Designing a minibinder against a HicB family protein

The target is a HicB family protein from Planctomycetota, or possibly one domain of it.

Target sequence: MSTRSKESSGRKAKASKLLDRPFDPALLKRARKIACGYRLVLEVDKEAGFIGSSVELPGVFADGPTPDSCVEATQQALAFAVATMIECGQNPPAPASTDKRDVQVNVRLTAHEKSLLQEAARRLGFKGISDFVRIAALERTSAA

Starting binder, 81 residues in three helices: NELLDIVYRFFEFGGSGSFEESYEYALELFEDLASLIEEYEDSDDDDDDDEEYLDMAERLASFVKFYLDSYRSILRRRRRR

The site spans target helices bearing L18, F80, A81, M85, E87 and C88, a stretch from P58 to D63, and neighbours such as R21, D45, E47, I51 and Q90. Every structure and binding effect here comes from computation rather than experiment. Below, binder residues are given by position, and a letter joined to a number always means a target residue.

1. The first mutant swaps M to Q at position 56, S to A at 62 and R to K at 77. The old residues touch C88, L18, and A48 and D63, respectively. Computed binding is about unchanged, and the starting design stays. Lysine preserves the salt bridge to D63, and alanine still meets L18, though without serine's backbone hydrogen bond.

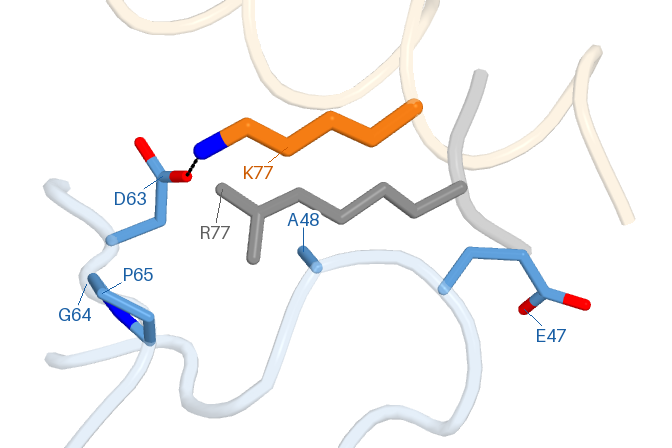
R to K at position 77 near target E47, A48 and D63, with the old side chain gray, the new orange and the target blue. Throughout, dashed lines are the polar contacts of just the one model drawn; a bond that most other predictions lack is treated as absent in the text.

2. Next come F to L at position 11, Y to Q at 67 and S to F at 70. The phenylalanine lies against A81 and M85, the tyrosine against G59, V60 and F61, and the serine grazes D63. The mutant is predicted to bind far more tightly and becomes the best design so far. The pose shifts: leucine keeps M85, glutamine keeps V60, and the new ring covers I51, F61, A62 and D63. Burying that surface plausibly helps, though no swap is isolated.

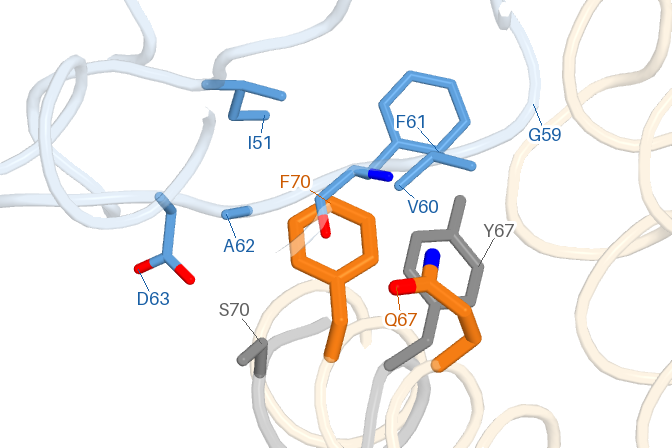
Y to Q at position 67 and S to F at 70, beside target I51 and G59 to D63.

3. The swaps are G to A at position 15, E to D at 39 and R to K at 77. Glycine brushes P58 and G59, glutamate has no steady partner, and arginine meets E47, A48 and D63. The modelled interaction gets stronger, so all three are kept. Lysine repeats arginine's contacts, while alanine rests on P58. Its methyl group may add packing and steady the helix.

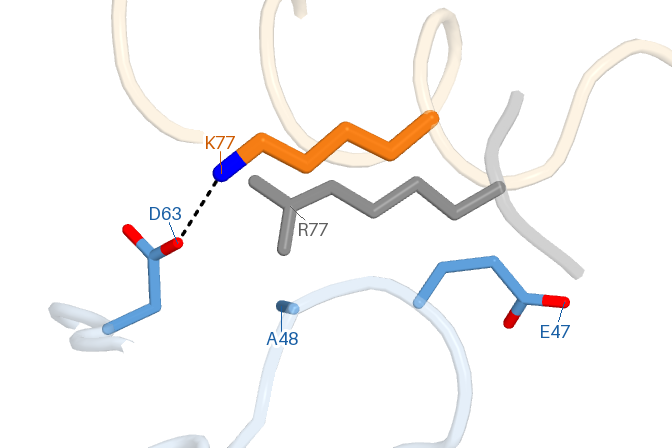
R to K at position 77, with target E47, A48 and D63.

4. This mutant carries D to I at position 42, L to T at 60 and Q to V at 67. The originals pair with K14, pack against C88 and hydrogen-bond to the F61 backbone, respectively. It underperforms in silico and is set aside. Isoleucine and valine cannot make those polar bonds, and threonine hardly reaches C88; any of these losses could matter.

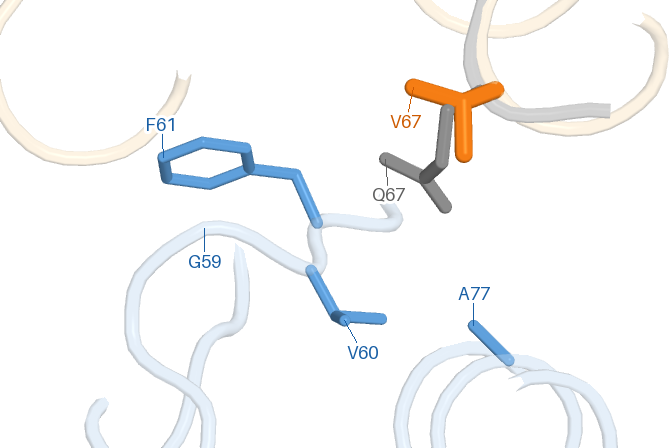
Q to V at position 67, near target V60 and F61.

5. Here E becomes D at position 31, which has no steady contact, and at 58, which touches L18. Predicted binding holds level, and neither swap is kept. Although the pose shifts, the shorter acid still reaches L18.

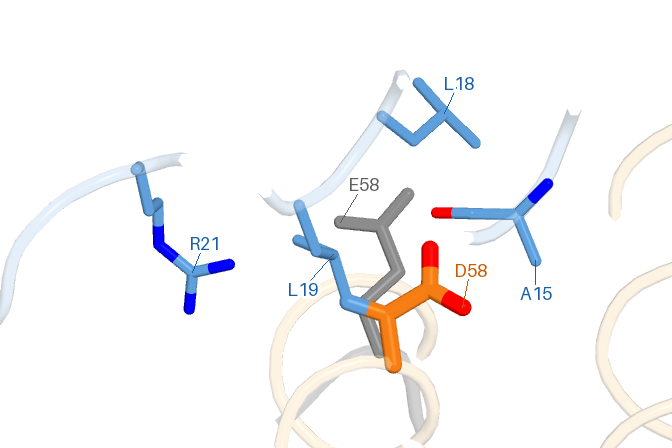
E to D at position 58, near target L18 and R21.

6. The swaps are L to P at position 60, F to L at 66 and Y to W at 71, whose old side chains contact C88, A77 and F80, and F61, respectively. Computed binding drops sharply, and the mutant is discarded. Its placement is too uncertain to read contacts from. Proline, which disrupts helical hydrogen bonding, is a natural suspect.

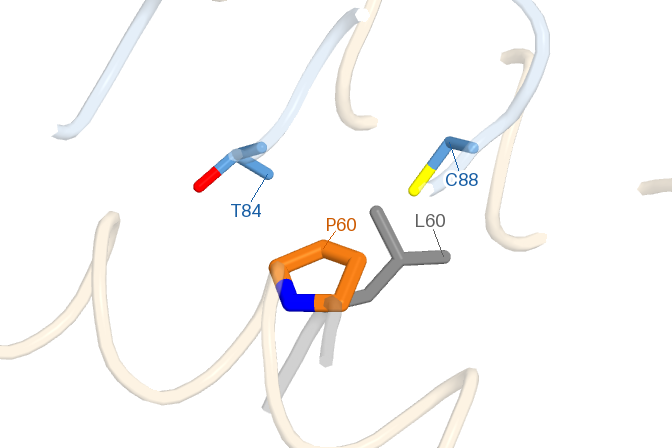
L to P at position 60, with target T84 and C88.

7. Now L becomes G at position 4, and A becomes M at 34. Leucine touches C88 and bonds through its backbone to Q90; alanine has no steady partner. The pair is predicted to boost binding and is carried forward. Glycine retains the Q90 bond, which needs no side chain, while methionine reaches L18, perhaps adding useful hydrophobic contact.

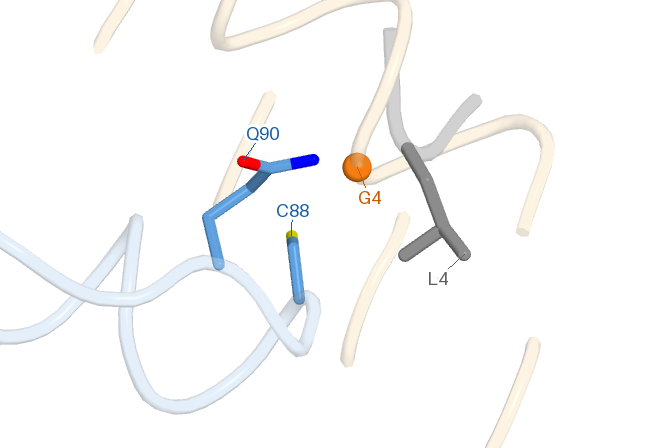
L to G at position 4, beside target C88 and Q90.

8. This mutant has E to W at position 31, out of steady contact, and R to K at 78, paired with D45. The modelled interaction is much the same, so the best design so far stands. Tryptophan finds no partner, and lysine pairs with both D45 and E47, suggesting that either positive side chain serves.

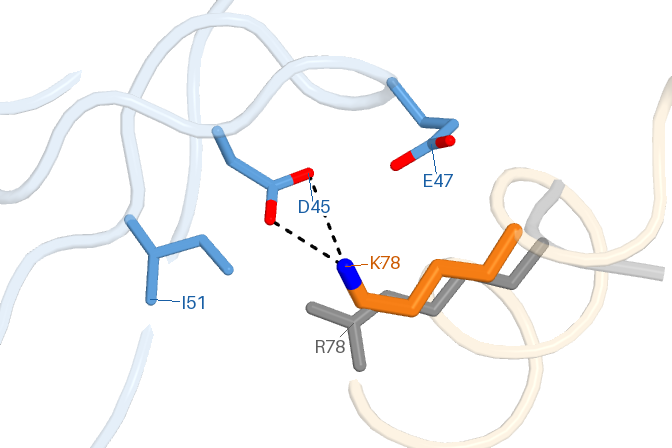
R to K at position 78, near target D45 and E47.

9. The swaps L to G at position 3 and Y to R at 8 replace residues that only skim C88 and Q90. Computed binding barely moves, and neither is adopted. The new residues are just as peripheral, which probably explains the tolerance.

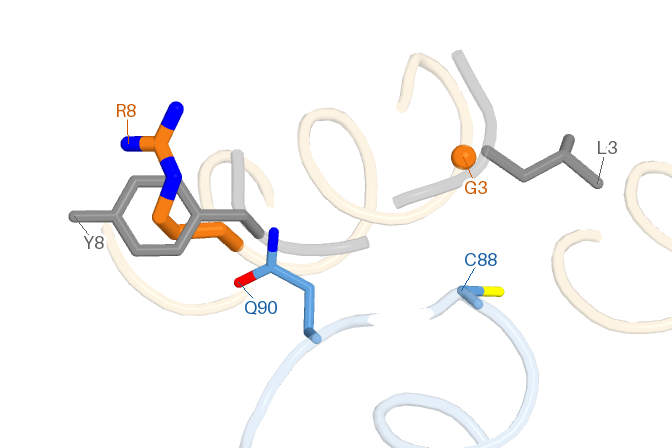
L to G at position 3 and Y to R at 8, with target C88 and Q90.

10. Next are L to F at position 11, R to N at 59 and Q to I at 67. Leucine touches M85, arginine lies on F23 and pairs with E87, and glutamine meets V60 and the F61 backbone. The mutant is predicted to bind far more weakly and is dropped. No reliable arrangement emerges, so the cause is uncertain, though isoleucine, like valine, cannot supply glutamine's hydrogen bond.

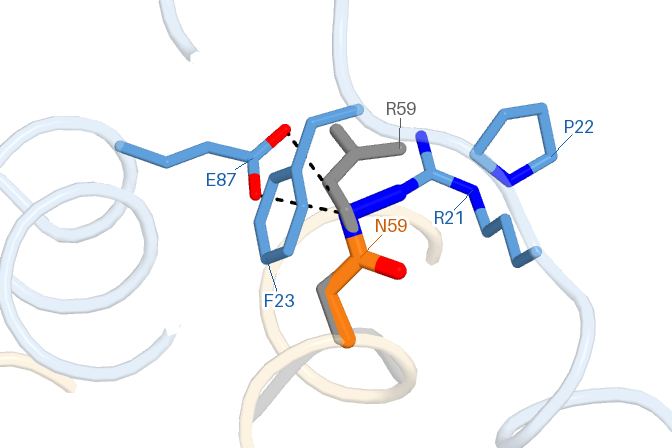
R to N at position 59, near target F23 and E87.

11. L to F at position 11 returns, with E to K at 41 and I to V at 74. The old contacts are M85, a salt bridge to K14, and I51 and D63, respectively. Computed binding goes down, and the swaps are left behind. Phenylalanine adds L57, V60 and A81, but lysine loses the bridge and valine loses I51. Those losses may outweigh the added contact, or the ring may fit poorly.

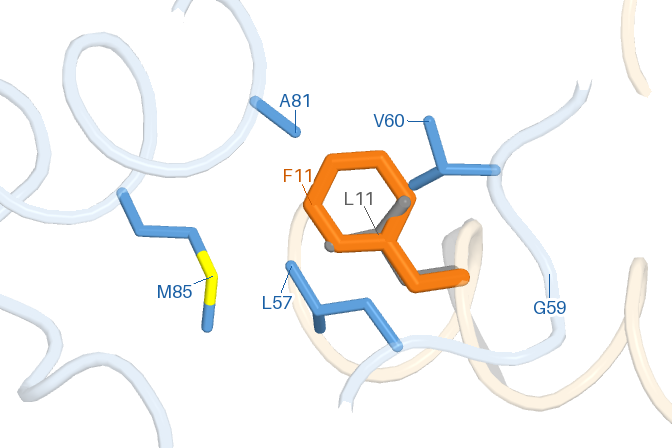
L to F at position 11, among target L57, V60, A81 and M85.

12. This mutant combines L to S at position 3, F to Y at 30 and R to N at 59. Leucine grazes C88, phenylalanine has no steady contact, and arginine engages F23 and E87. The modelled interaction weakens, so nothing is kept. Asparagine retains F23 and hydrogen-bonds to E87. Elsewhere, contacts with K14, L18 and R21 disappear, which may contribute.

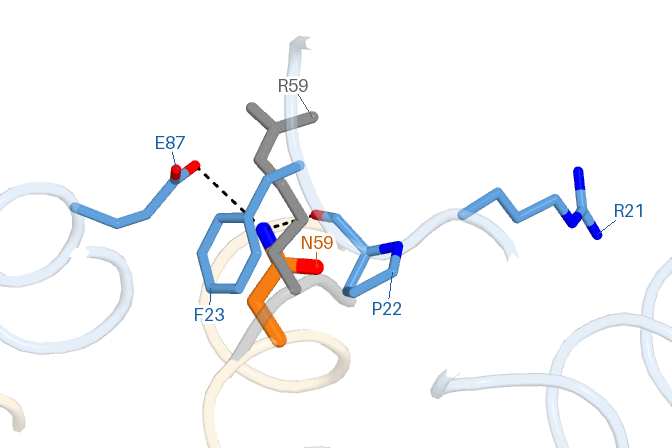
R to N at position 59, with target R21, F23 and E87.

13. The swaps are F to V at position 19, which covers I51 and F61, and I to V at 74, which covers I51 and D63. The mutant underperforms badly in silico and is rejected. Neither valine reaches I51, and position 19 loses steady contact altogether. This patch seems to need larger hydrophobic side chains.

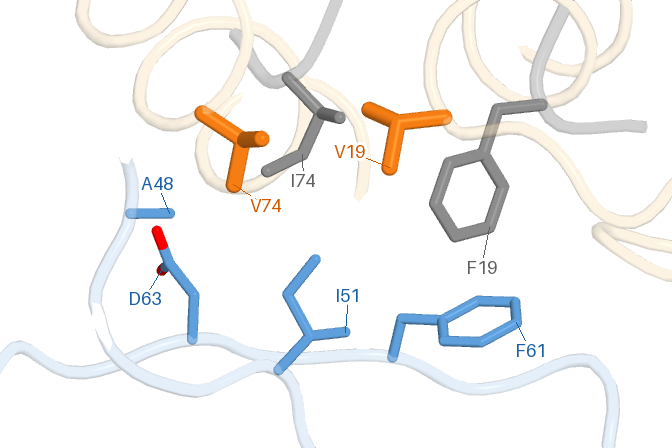
F to V at position 19 and I to V at 74, around target I51, F61 and D63.

14. Here Y becomes W at position 8, F becomes Y at 30, and Y becomes E at 71. Position 8 skims Q90, 30 has no steady partner, and 71 rests on F61. Predicted binding falls steeply, and the mutant is abandoned. The pose shifts, and glutamate only brushes G59 and F61. A charge is probably a poor substitute for a ring on this nonpolar surface.

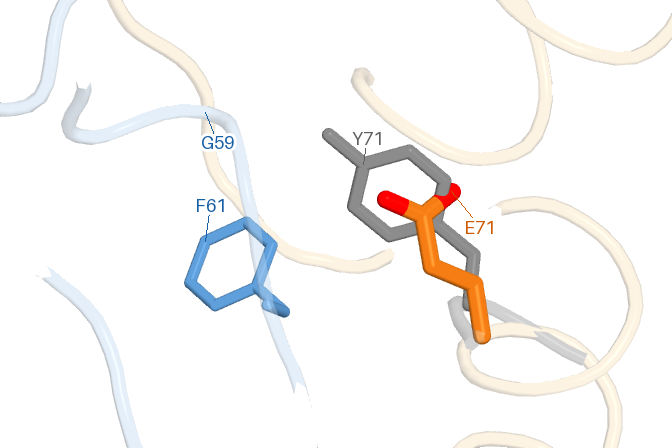
Y to E at position 71 near target G59 and F61, with the old binder overlaid on the new pose.

15. The swaps are E to D at position 31, E to I at 58 and R to A at 59. Position 31 lacks steady contact, 58 touches L18 and pairs with R21, and 59 touches F23 and pairs with E87. Computed binding stays about level, and none is retained. Isoleucine meets L19, and alanine still touches E87. Both salt bridges are gone, so they are either dispensable or offset by new contacts around L19.

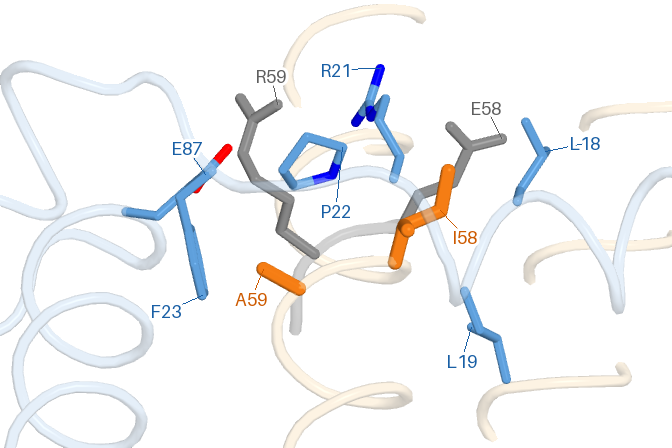
E to I at position 58 and R to A at 59, near target L19, R21 and E87.

16. This mutant has S to Y at position 62, F to I at 63 and F to R at 70. Serine touches L18; the first ring lies on F80, A81 and T84, the second on I51 and F61 to D63. The modelled interaction gets much weaker, and the swaps are discarded. Isoleucine keeps its partners, but tyrosine makes only glancing contact and arginine retains just A62. Uncovering I51 and F61 is a likely cost.

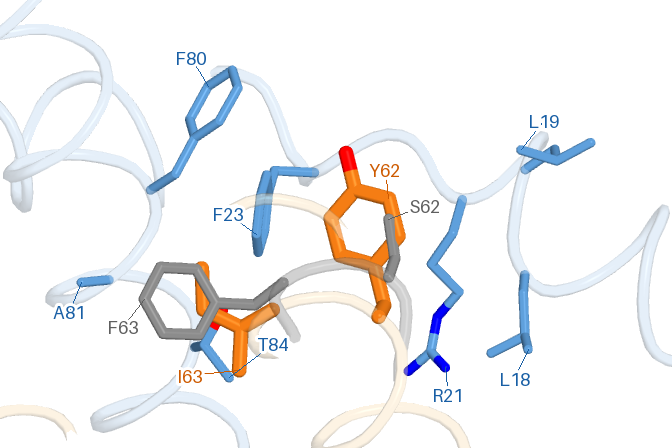
S to Y at position 62 and F to I at 63, near target L18, F80, A81 and T84.

17. Now L becomes Y at position 3, at the edge of C88, and F becomes W at 66, against A77 and F80. The pair is predicted to diminish binding and is not kept. Both hold the same partners, so the contacts do not explain the decline.

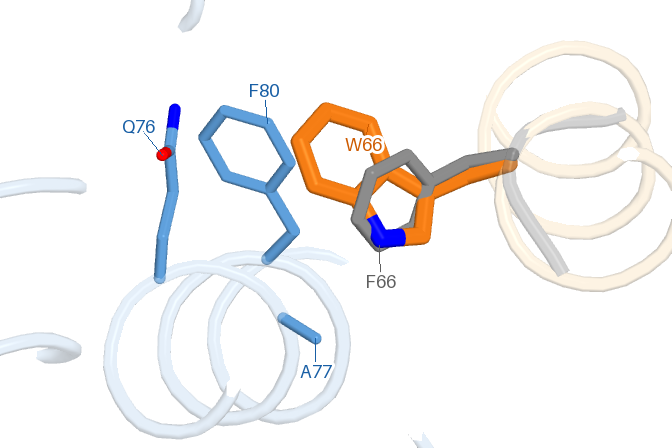
F to W at position 66, beside target A77 and F80.

18. The swaps are M to Q at position 56, which grazes E87, and E to I at 58, which touches L18 and pairs with R21. This mutant outperforms the best design so far in silico and replaces it. Glutamine hydrogen-bonds to the E87 backbone, while isoleucine lies against K17, L18 and R21, whose long carbon chains offer nonpolar surface. Each swap has appeared in a mutant with no net effect, so context probably matters.

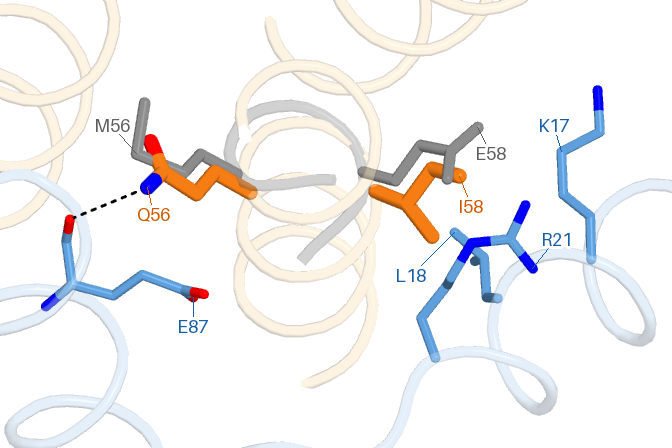
M to Q at position 56 and E to I at 58, with target K17, L18, R21 and E87.

19. This mutant swaps E to A at position 38, which skims K14, and R to Y at 59, which contacts R21, P22, F23 and E87. Predicted binding is essentially unchanged, and neither is adopted. Alanine has no steady contact. Tyrosine keeps arginine's partners and its P22 backbone bond, so packing may make up for the lost salt bridge.

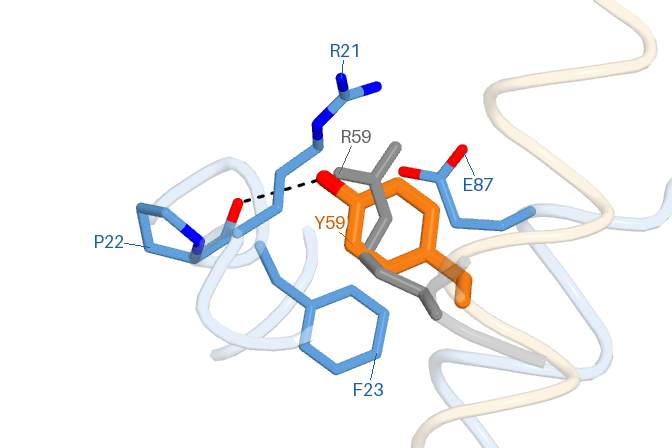
R to Y at position 59, with target R21, P22, F23 and E87.

The best design overall is mutant 18, which accumulates the swaps of mutants 2, 3, 7 and 18. It has a confidently modelled interface and is predicted to bind far more tightly than the start.

Final sequence: NELGDIVYRFLEFGASGSFEESYEYALELFEDLMSLIEDYEDSDDDDDDDEEYLDQAIRLASFVKFQLDFYRSILRKRRRR

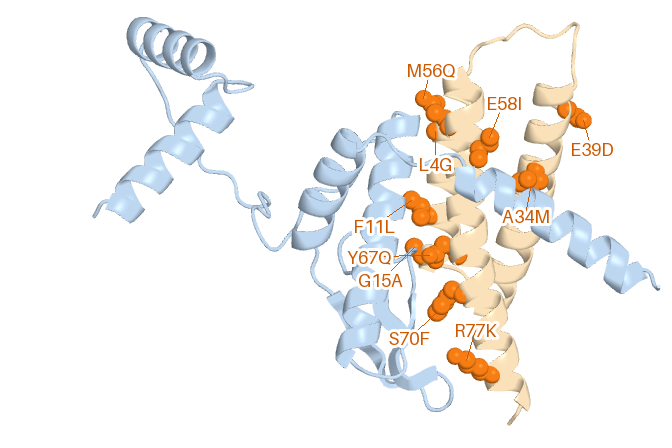
The final complex, target pale blue and binder pale orange, with side chains that differ from the start as orange spheres.

Because the swaps came in groups, individual preferences remain inferences. The predictions favor large hydrophobic side chains over target I51 and F61: phenylalanine at binder positions 19 and 70, tyrosine at 71 and isoleucine at 74. Phenylalanines at 63 and 66 cover the F80 helix, while leucine at 11 and alanine at 15 fit against M85 and P58.

Around this core, the predictions favor glutamine at 67 near V60 and F61, glutamine at 56 for the E87 backbone, nonpolar residues at 34 and 58 against the L18 helix, and positive charges at 77 and 78 facing D63 and D45. Glycine suffices at 4, and position 59 can take arginine, tyrosine or alanine in the combinations tried.

The changes to avoid, judging by the mutants predicted to bind more weakly, are smaller side chains at 19 and 74, charges at 70 and 71, valine or isoleucine at 67, proline or threonine at 60, asparagine at 59, and extra bulk at 11 or 66.